How an antibody Fv might grip a basic, aromatic patch on a YdhG-like protein

The target was a YdhG-like domain-containing protein from Flavobacteriaceae, and the site posed a mixed chemical problem. Lysines and arginines sat close to exposed aromatic rings, so a binder had to offer negative charge in some places and greasy or flat surface in others, without confusing the two. The binder was an antibody Fv, with a heavy chain (VH) and a light chain (VL). Every structure and verdict here is a prediction model's opinion of the interface, not a bench measurement.

Target sequence: MEHETITNPLYIDVALRRMIKKHLPHLQIRKDDSSGFEAAGTIPTQQGKQKVDGFYFASTVPKPNDCRLYFFPIYTDPSLFENLDPVLRKCLKGKSCFHIKKMDDSLKSSIEAMIDKGISLYKEKGLLTS

Starting Fv, the first incumbent: VH: QVQLQQSGAELMKPGASVKISCKATGYTTSMVLTEWVKQRPGHGLEWIGEILPSWGVTNYNEKFKGKATFTADTSSNTAYMQLSSLTSEDSAVYYCARSDVFEDGRMIYWGQGTSVTVSS VL: DIKMTQSPSSMYASLGERVTITCKASQDKDNILSWFQQKPGKSPKTLIYRTGNLADGVPSRFSGSGSGQDYSLTISSLEYEDMGIYYCLQNRITTETFGSGTKLEIK

Backbone model:
Amino acid sequence: MEHETITNPLYIDVALRRMIKKHLPHLQIRKDDSSGFEAAGTIPTQQGKQKVDGFYFASTVPKPNDCRLYFFPIYTDPSLFENLDPVLRKCLKGKSCFHIKKMDDSLKSSIEAMIDKGISLYKEKGLLTS
Amino acid sequence: QVQLQQSGAELMKPGASVKISCKATGYTTSMVLTEWVKQRPGHGLEWIGEILPSWGVTNYNEKFKGKATFTADTSSNTAYMQLSSLTSEDSAVYYCARSDVFEDGRMIYWGQGTSVTVSS
Amino acid sequence: DIKMTQSPSSMYASLGERVTITCKASQDKDNILSWFQQKPGKSPKTLIYRTGNLADGVPSRFSGSGSGQDYSLTISSLEYEDMGIYYCLQNRITTETFGSGTKLEIK
């Protein structure tokens, strides 16, 4: 049995998109093409002064040297993510942007757990359909 | 080139409220935080909080909850901070600064500062 | 909240000297530090972001380093224009915390 570390940003991106798509139909996908991926909640609400058909959740964008995972829950509710896996936290290069340069099974599991927490948060806030 | 222009100096009485503006030019992204910073004479810098207007997010330093209130007008690319129930401890220079939520920590643009003086 | 202990509070140095200013975080929470310079009567200017990255237009004599709880700003060869007050900032997405500042004077 062989564990493989993914280092190609495009394959990291494919993996990240699959992790987020696991939560359909509770999320909606606003963009899923070669330029990027964006997911939001499914209940119409307001973001600032704008009416939106779902509150922003996450995006992925492959770059030449890494894949960017934008994860909005960590910015809006940072205390929920205080005990984030240390390897994953080191990928966090902004307030909501993770730079994923390589992804082994451990990091993949940590990202899945983080996403699950974000989903639970959005359900609690009434941002996702049941 | 991002430039931040703050409103002018304010001389205020105790108990009043003041609203400071911070207008950005040369700027196009909706993912930019406006951060607010206090500097009293003879003291260092103190983070008040931040607002991301396009996503409706505010975060306040616990010390300033109830004192500061952030708003924004995205059509004019202007952020506002209101300080309520002014006391002499609110006399300071207040700065706005901008950072990028997604590529954050790279660049912070600073306004010129707004002096608030609270006198008896 | 993370407290930033900055040292020294003030210092004198000569032109051409190597200057190091330090900040210690009260906790190791994967801190992300920025460094700022403030000259009298002026707004702060960003020197370093994400611990070791030089901001655009900042001279290469400035550098930042550190990890865990211990961080530093270094000026490799002090120039007259470097006089001012230096601040570190821990800017995690919760509460951001400045160091108390270091006044750098040229003798």

Residues were numbered sequentially along each chain. In the starting model, three binder acids, VH Glu35, VH Glu50 and VL Glu96, formed salt bridges with target Lys95. VH Leu33, Leu52, Trp55 and Val57 covered the target's Phe72, Tyr75 and their neighbors, while VH Phe102 lay against target Tyr56 and Tyr70. On the VL side, Ile93 and Thr94 met target Pro78, Asp30 lay against Arg89 and Lys90, and Arg92 sat uneasily near Arg89, another positive charge. Each variant below was built on the incumbent of the moment.

1. The first variant paired VH Phe102Ile with VL Ile93Val. With these swaps, the predicted association with the target seemed to deteriorate, and the incumbent stayed. Phe102, in CDR-H3, had packed against target Tyr56 and Tyr70; VL Ile93, in CDR-L3, had packed against Pro78. The model could not place the variant with confidence, so its new contacts could not be read. One plausible reason was that isoleucine has no aromatic ring to offer two tyrosines, though the light-chain swap could also have contributed.

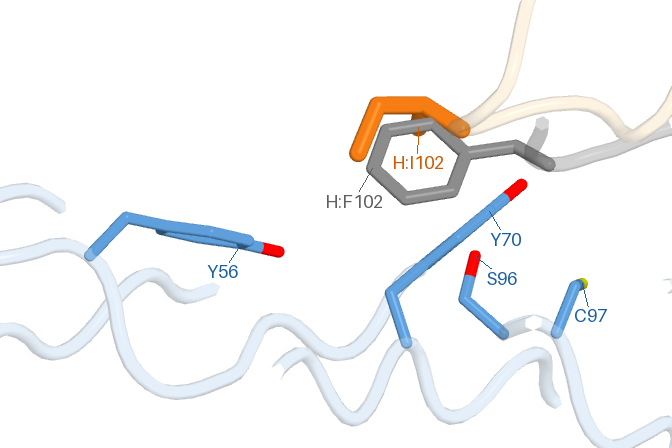
VH Phe102Ile, with the old side chain gray, the new one orange and target Tyr56, Tyr70, Ser96 and Cys97 blue. Throughout, dashed lines are the polar contacts of just the one model drawn; only those that persist from model to model count as bonds in the text.

2. Next came VL Asn91Lys and VL Arg92Trp, neighbors in CDR-L3. The variant was annotated as affinity-lowering, again a prediction, and was not carried forward. Asn91 had only grazed target Lys95, and Arg92 had sat near the like-charged Arg89. Tryptophan removed that clash of charges, but Lys91 brought a new positive charge toward Lys95, which may have cost more. No reliable placement emerged, so the two effects could not be separated.

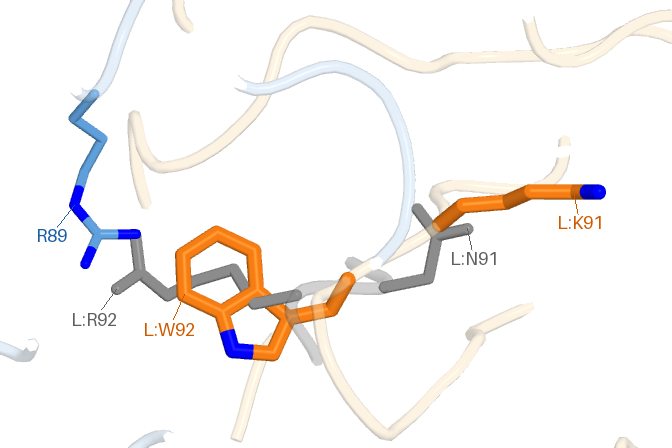
VL Arg92Trp and Asn91Lys, with target Arg89.

3. VH Glu50Lys and VL Ile93Asp: predicted binding deteriorated versus the incumbent, which remained in place. Glu50, in CDR-H2, had made a salt bridge with target Lys95, and Ile93 had packed on Pro78. The variant's pose was too uncertain to interpret. The likeliest inference was repulsion, since a lysine at VH 50 would face another lysine, but the acid placed at VL 93 was a second suspect.

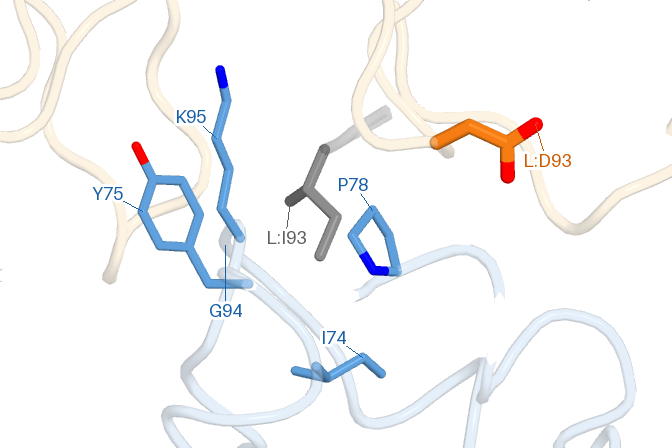
VL Ile93Asp, laid onto the earlier design's pose, with target Ile74, Tyr75, Pro78, Gly94 and Lys95.

4. The same heavy-chain position returned in VH Glu50Leu, joined by VH Ser54Ala. As a result of these swaps, affinity toward the target was predicted to be lost, and the incumbent held its place. Leucine carries no charge, so it could not have replaced the salt bridge from Glu50 to target Lys95. Ser54 had made only slight contact with target Gln47 and Gln50. The model gave no dependable pose, and the pairing left the blame formally shared.

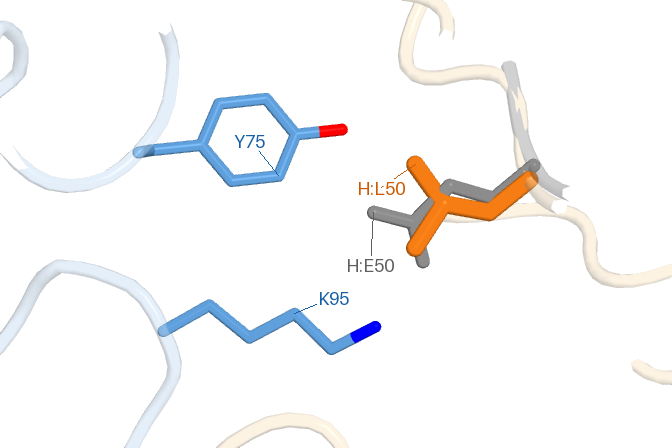
VH Glu50Leu, laid onto the earlier design's pose, with target Tyr75 and Lys95.

5. VH Glu50Trp was then combined with VL Glu96Lys. As for this pair, the binder ended up binding worse by prediction, and the incumbent was kept. Both original acids had bridged to target Lys95. Tryptophan offered bulk without charge, and lysine at VL 96 reversed the charge altogether. Losing two acids beside one target lysine was a reasonable explanation, although the variant had no trustworthy pose to confirm it.

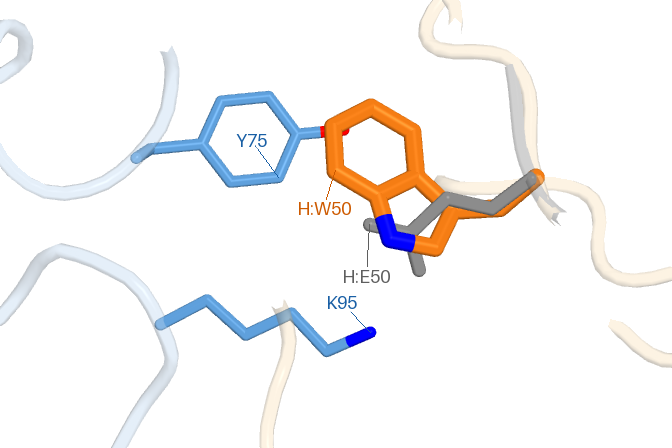
VH Glu50Trp, laid onto the earlier design's pose, with target Tyr75 and Lys95.

6. VH Leu33Ile, in CDR-H1, was tried with VH Trp55Tyr, in CDR-H2. With both in place, the predicted association seemed to improve, and this variant became the new incumbent. Ile33 kept the packing of Leu33 on target Tyr75 and Lys95. Tyr55 still covered Gln47, Tyr56 and Phe72, and now reached the target's own Phe55. Perhaps the smaller ring fitted this aromatic pocket more easily, but the swap at VH 33 could have helped too.

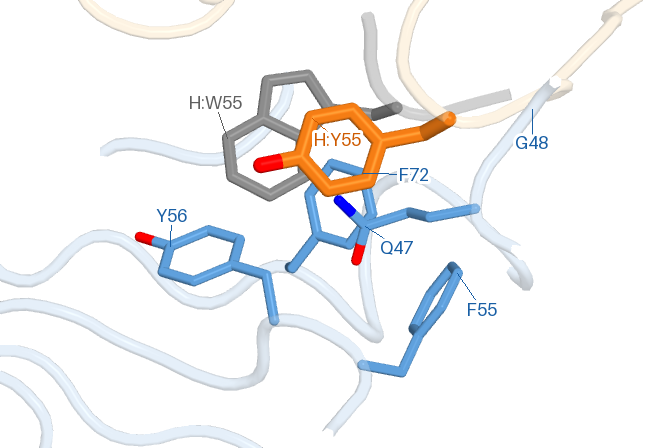
VH Trp55Tyr, with target Gln47, Gly48, Phe55, Tyr56 and Phe72.

7. From that new incumbent, VH Tyr55Asp was paired with VL Arg92His. The variant was annotated as affinity-lowering in the model's view, and it was set aside. Asp55 touched only target Phe72, having given up Gln47, Phe55 and Tyr56. A short, charged side chain was probably a poor stand-in for a ring among aromatics. His92 made no steady contact. Elsewhere, VH Met31 gained packing on Phe72, while VH Glu50 and Arg106 lost theirs on Lys95.

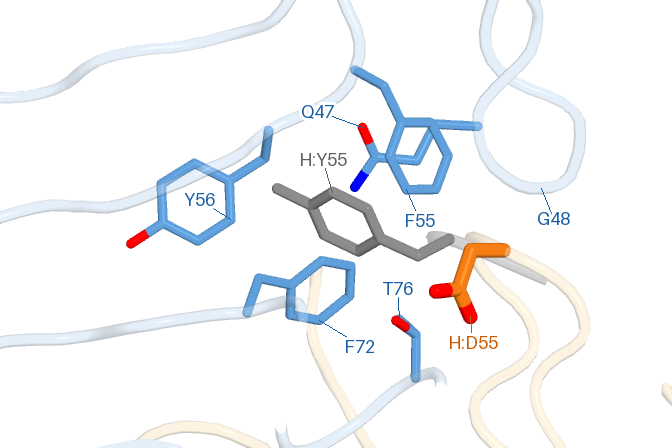
VH Tyr55Asp, with target Gln47, Gly48, Phe55, Tyr56, Phe72 and Thr76.

8. VH Ile33Asn and VH Gly56His: predicted binding held steady versus the incumbent, which was retained. Asn33 lost the packing on target Tyr75 and Lys95, whereas His56 now lay against Gln50. The whole pose shifted. The salt bridge from VH Glu35 to Lys95 disappeared, along with the contact between VH Leu52 and Phe72. In return, the backbone of VH Tyr55 hydrogen-bonded to Gln47, VH Asn59 hydrogen-bonded to Tyr75, and VH Val101 packed on Lys95. Gains and losses may simply have offset each other.

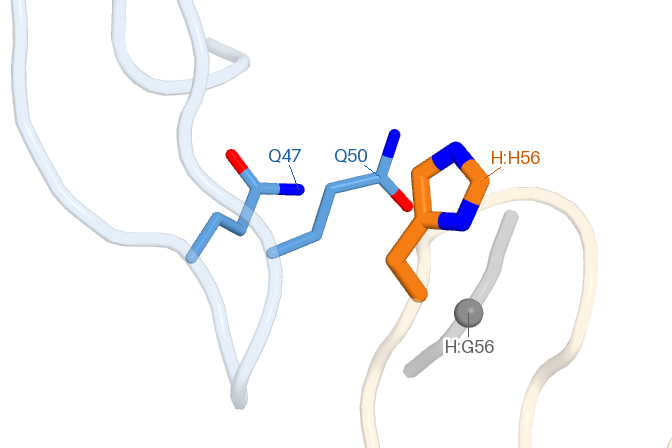
VH Gly56His, with the old binder laid onto the new pose and target Gln47 and Gln50 shown.

9. VH Tyr55Phe was combined with VL Thr94Gly. As a result, affinity toward the target was predicted to be gained, and the variant became the incumbent. Phe55 covered the same target residues as Tyr55 had: Gln47, Phe55, Tyr56 and Phe72. Removing a polar hydroxyl from a largely aromatic setting may have helped. Gly94 kept only a faint contact with Pro78, and VH Arg106 moved off Lys95, ending an approach of like charges. The separate contributions stayed unresolved.

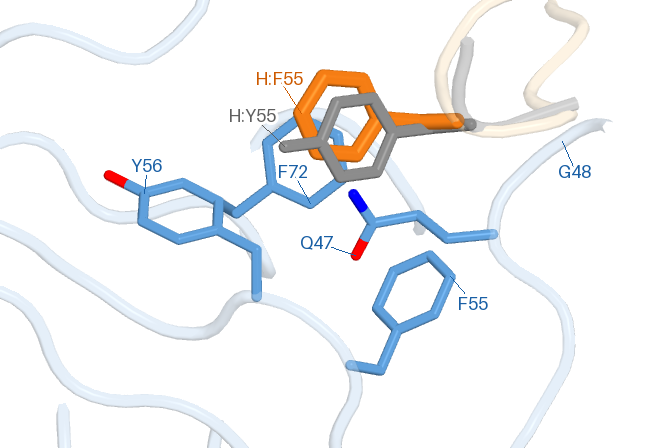
VH Tyr55Phe, with target Gln47, Gly48, Phe55, Tyr56 and Phe72.

10. VH Phe55Leu came together with VL Ile93Phe. As for these swaps, the binder ended up binding far worse by prediction, and the incumbent stood. Leu55 still packed on target Gln47, Tyr56 and Phe72 but lost the target's Phe55. At VL 93, isoleucine had packed on Ile74, Pro78 and Leu92; phenylalanine made only light contact with Pro78, Phe81 and Arg89. Leucine's lack of a ring may have mattered at VH 55, but the larger loss of contact was at VL 93.

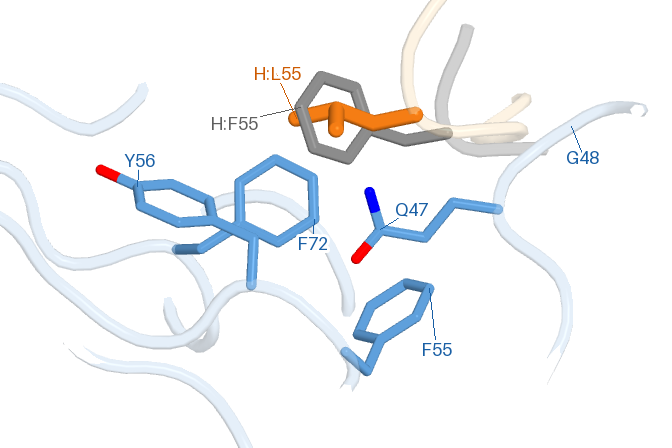
VH Phe55Leu, with target Gln47, Gly48, Phe55, Tyr56 and Phe72.

11. Two light-chain swaps followed, VL Arg92Tyr and VL Ile93Leu. With them, the predicted association seemed to improve, and the variant took over as incumbent. Arg92 had lacked steady contact in the previous incumbent; Tyr92 packed on target Arg89. Leu93 kept Ile74, gave up Pro78 and Leu92, and gained Glu82, while VL Ile32 picked up Gly94. An uncharged ring against Arg89 was a plausible benefit. Removing the arginine could not be the whole story, since tryptophan and histidine had done that in variants that fared worse.

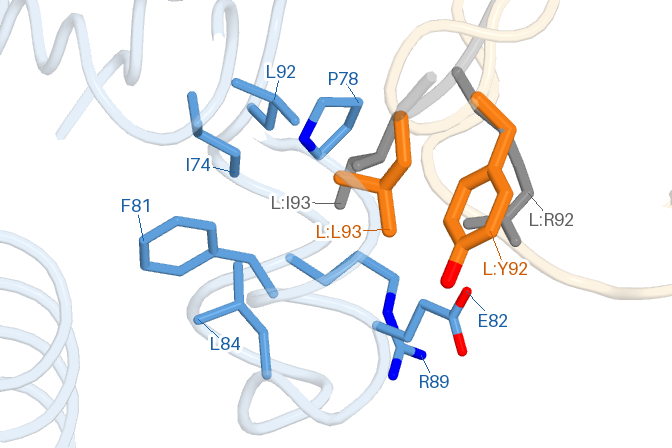
VL Ile93Leu and Arg92Tyr, with target Ile74, Pro78, Phe81, Glu82, Leu84, Arg89 and Leu92.

12. VH Glu103Lys was joined by VL Ile32Pro. The model annotated this variant as affinity-lowering, and the incumbent was unchanged. Glu103 had only skimmed target Lys93, Gly94, Lys95 and Cys97, and Lys103 held no steady contact at all. Adding positive charge near two lysines was probably unhelpful. Pro32 kept Lys93 but lost Gly94. VL Arg50 packed on His99, yet also came close to the like-charged Arg68.

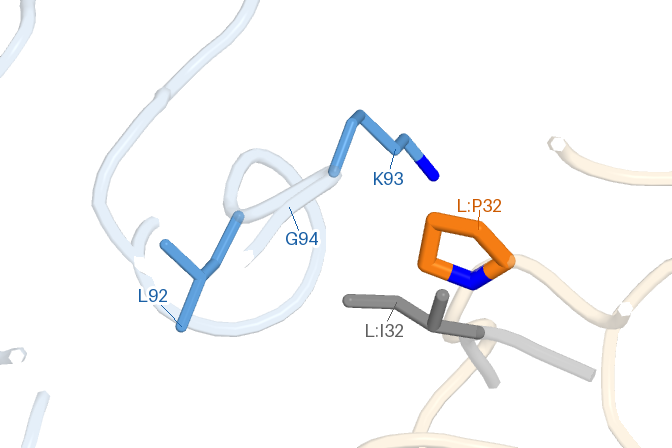
VL Ile32Pro, with target Leu92, Lys93 and Gly94.

13. VH Met31Gly and VH Met107Ile: predicted binding improved over the incumbent, and this variant replaced it. Neither methionine had held steady contact with the target, and neither replacement did. The one recorded gain lay elsewhere, where VH Val101 came to pack on target Phe72. The contacts did not really explain the improvement, and nothing showed which swap mattered.

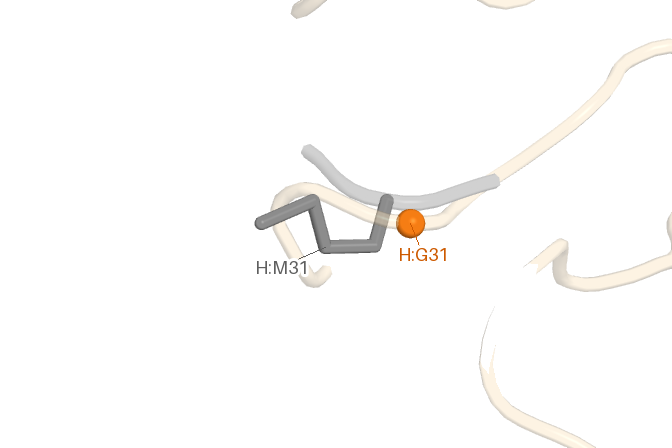
VH Met31Gly, with no target residue close enough to be drawn.

14. VH Glu35Asp was tried with VH Phe55Trp. As a result of these swaps, affinity toward the target was predicted to be lost by a large margin, so the incumbent survived. Yet Asp35 kept the salt bridge to target Lys95, and Trp55 kept Gln47, Tyr56 and Phe72 while adding the target's Phe55 and a hydrogen bond to Gln47. On contacts alone, the result was unexplained. It did show that more listed contacts need not mean a better predicted binder.

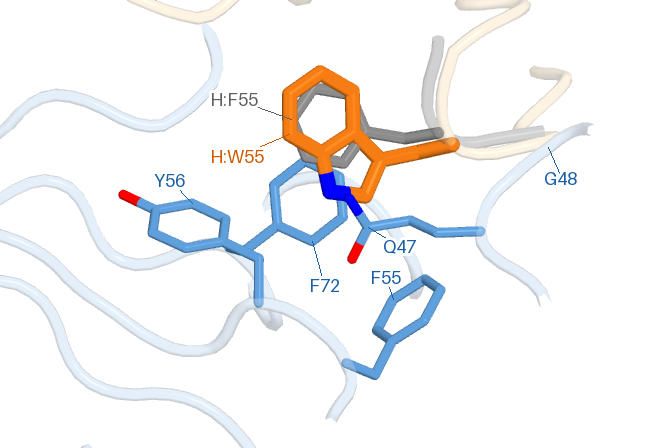
VH Phe55Trp, with target Gln47, Gly48, Phe55, Tyr56 and Phe72.

15. VH Val57Ile was paired with VL Asp30Tyr. As for this variant, the binder ended up binding about as well as before by prediction, and the incumbent was kept. Ile57 packed on target Phe72 and Tyr75 just as valine had, perhaps because the two side chains are so alike. Tyr30 lost the contact that Asp30 had made with Lys90. VH Glu50 also stopped packing on Lys95, and VL Tyr92 on Arg89, without an overall penalty.

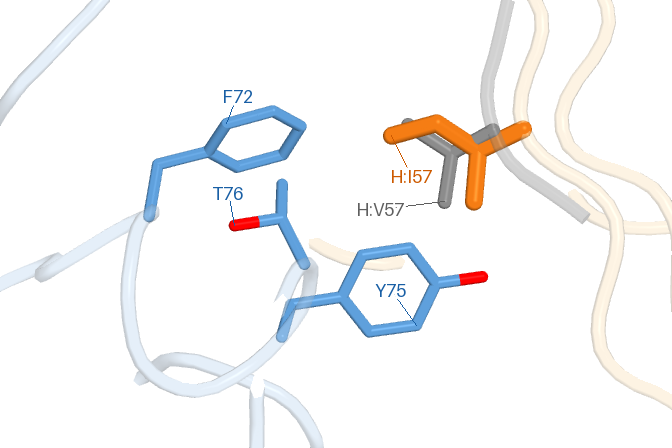
VH Val57Ile, with target Phe72, Tyr75 and Thr76.

16. VH Ser54Gly went in with VL Ile32Ala. With this pair, the predicted association seemed to hold, and the incumbent was not replaced. Gly54 brushed target Gln47 and Gly48 much as serine had. Ala32, being smaller, made only slight contact with Lys93 and Gly94, where isoleucine had packed. VL Leu93 gained packing on Pro78, which may have compensated.

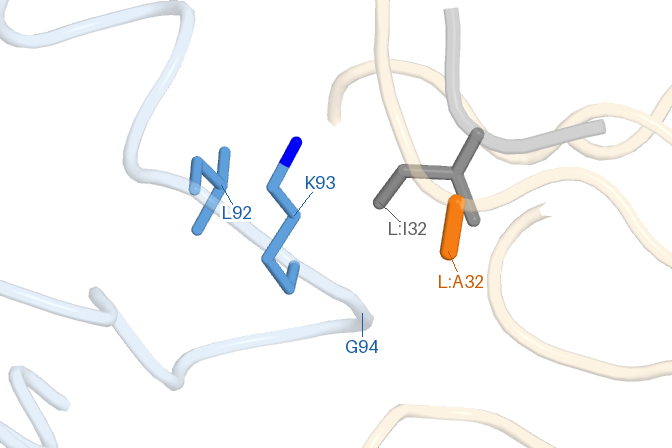
VL Ile32Ala, with target Leu92, Lys93 and Gly94.

That closed the series. The best design overall was the variant from paragraph 13, predicted to be far better than the starting Fv. It combined VH Met31Gly, Leu33Ile, Trp55Phe and Met107Ile with VL Arg92Tyr, Ile93Leu and Thr94Gly.

Best design: VH: QVQLQQSGAELMKPGASVKISCKATGYTTSGVITEWVKQRPGHGLEWIGEILPSFGVTNYNEKFKGKATFTADTSSNTAYMQLSSLTSEDSAVYYCARSDVFEDGRIIYWGQGTSVTVSS VL: DIKMTQSPSSMYASLGERVTITCKASQDKDNILSWFQQKPGKSPKTLIYRTGNLADGVPSRFSGSGSGQDYSLTISSLEYEDMGIYYCLQNYLGTETFGSGTKLEIK

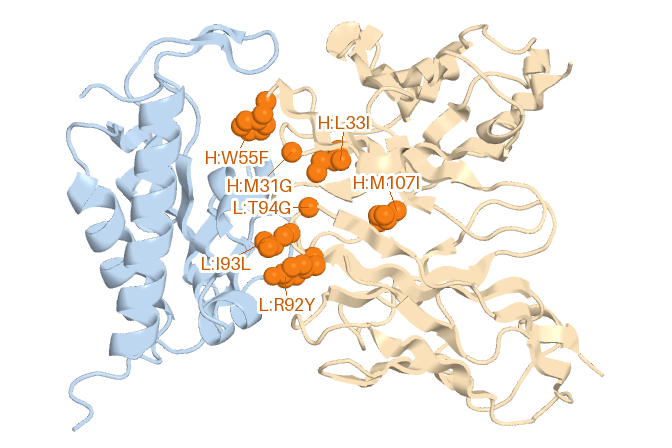
The whole final complex, with the target pale blue, the binder pale orange and the side chains that differ from the start shown as orange spheres.

What, then, did this target want from a binder? The predictions favored acids around target Lys95. VH Glu35, VH Glu50 and VL Glu96 all bridged to it in the final model. Lysine, leucine and tryptophan at VH 50 all came out worse, as did lysine at VL 96, although every one of those swaps had a partner.

Beside that charged center, the predictions favored a fitted nonpolar surface. VH 55 called for an aromatic ring, with phenylalanine in the best design; aspartate, leucine and a return to tryptophan all appeared in losing variants. VH Ile33, Leu52 and Val57 covered Tyr75, with Leu52 and Val57 also on Phe72, and isoleucine seemed an acceptable alternative at 57. VH Phe102 packed on Tyr56 and Tyr70, and its one replacement, isoleucine, sat in a losing pair.

On the light chain, leucine at VL 93 and tyrosine at VL 92 arrived together in a winning variant. At 93, valine, aspartate and phenylalanine all belonged to losing ones, so size and polarity both appeared to matter. VL 30 and 32 looked more forgiving, though proline at 32 was in a losing pair.

The main thing to avoid was extra positive charge facing this basic patch. Because swaps always came in pairs, these lessons are best held as predicted preferences, each worth testing alone.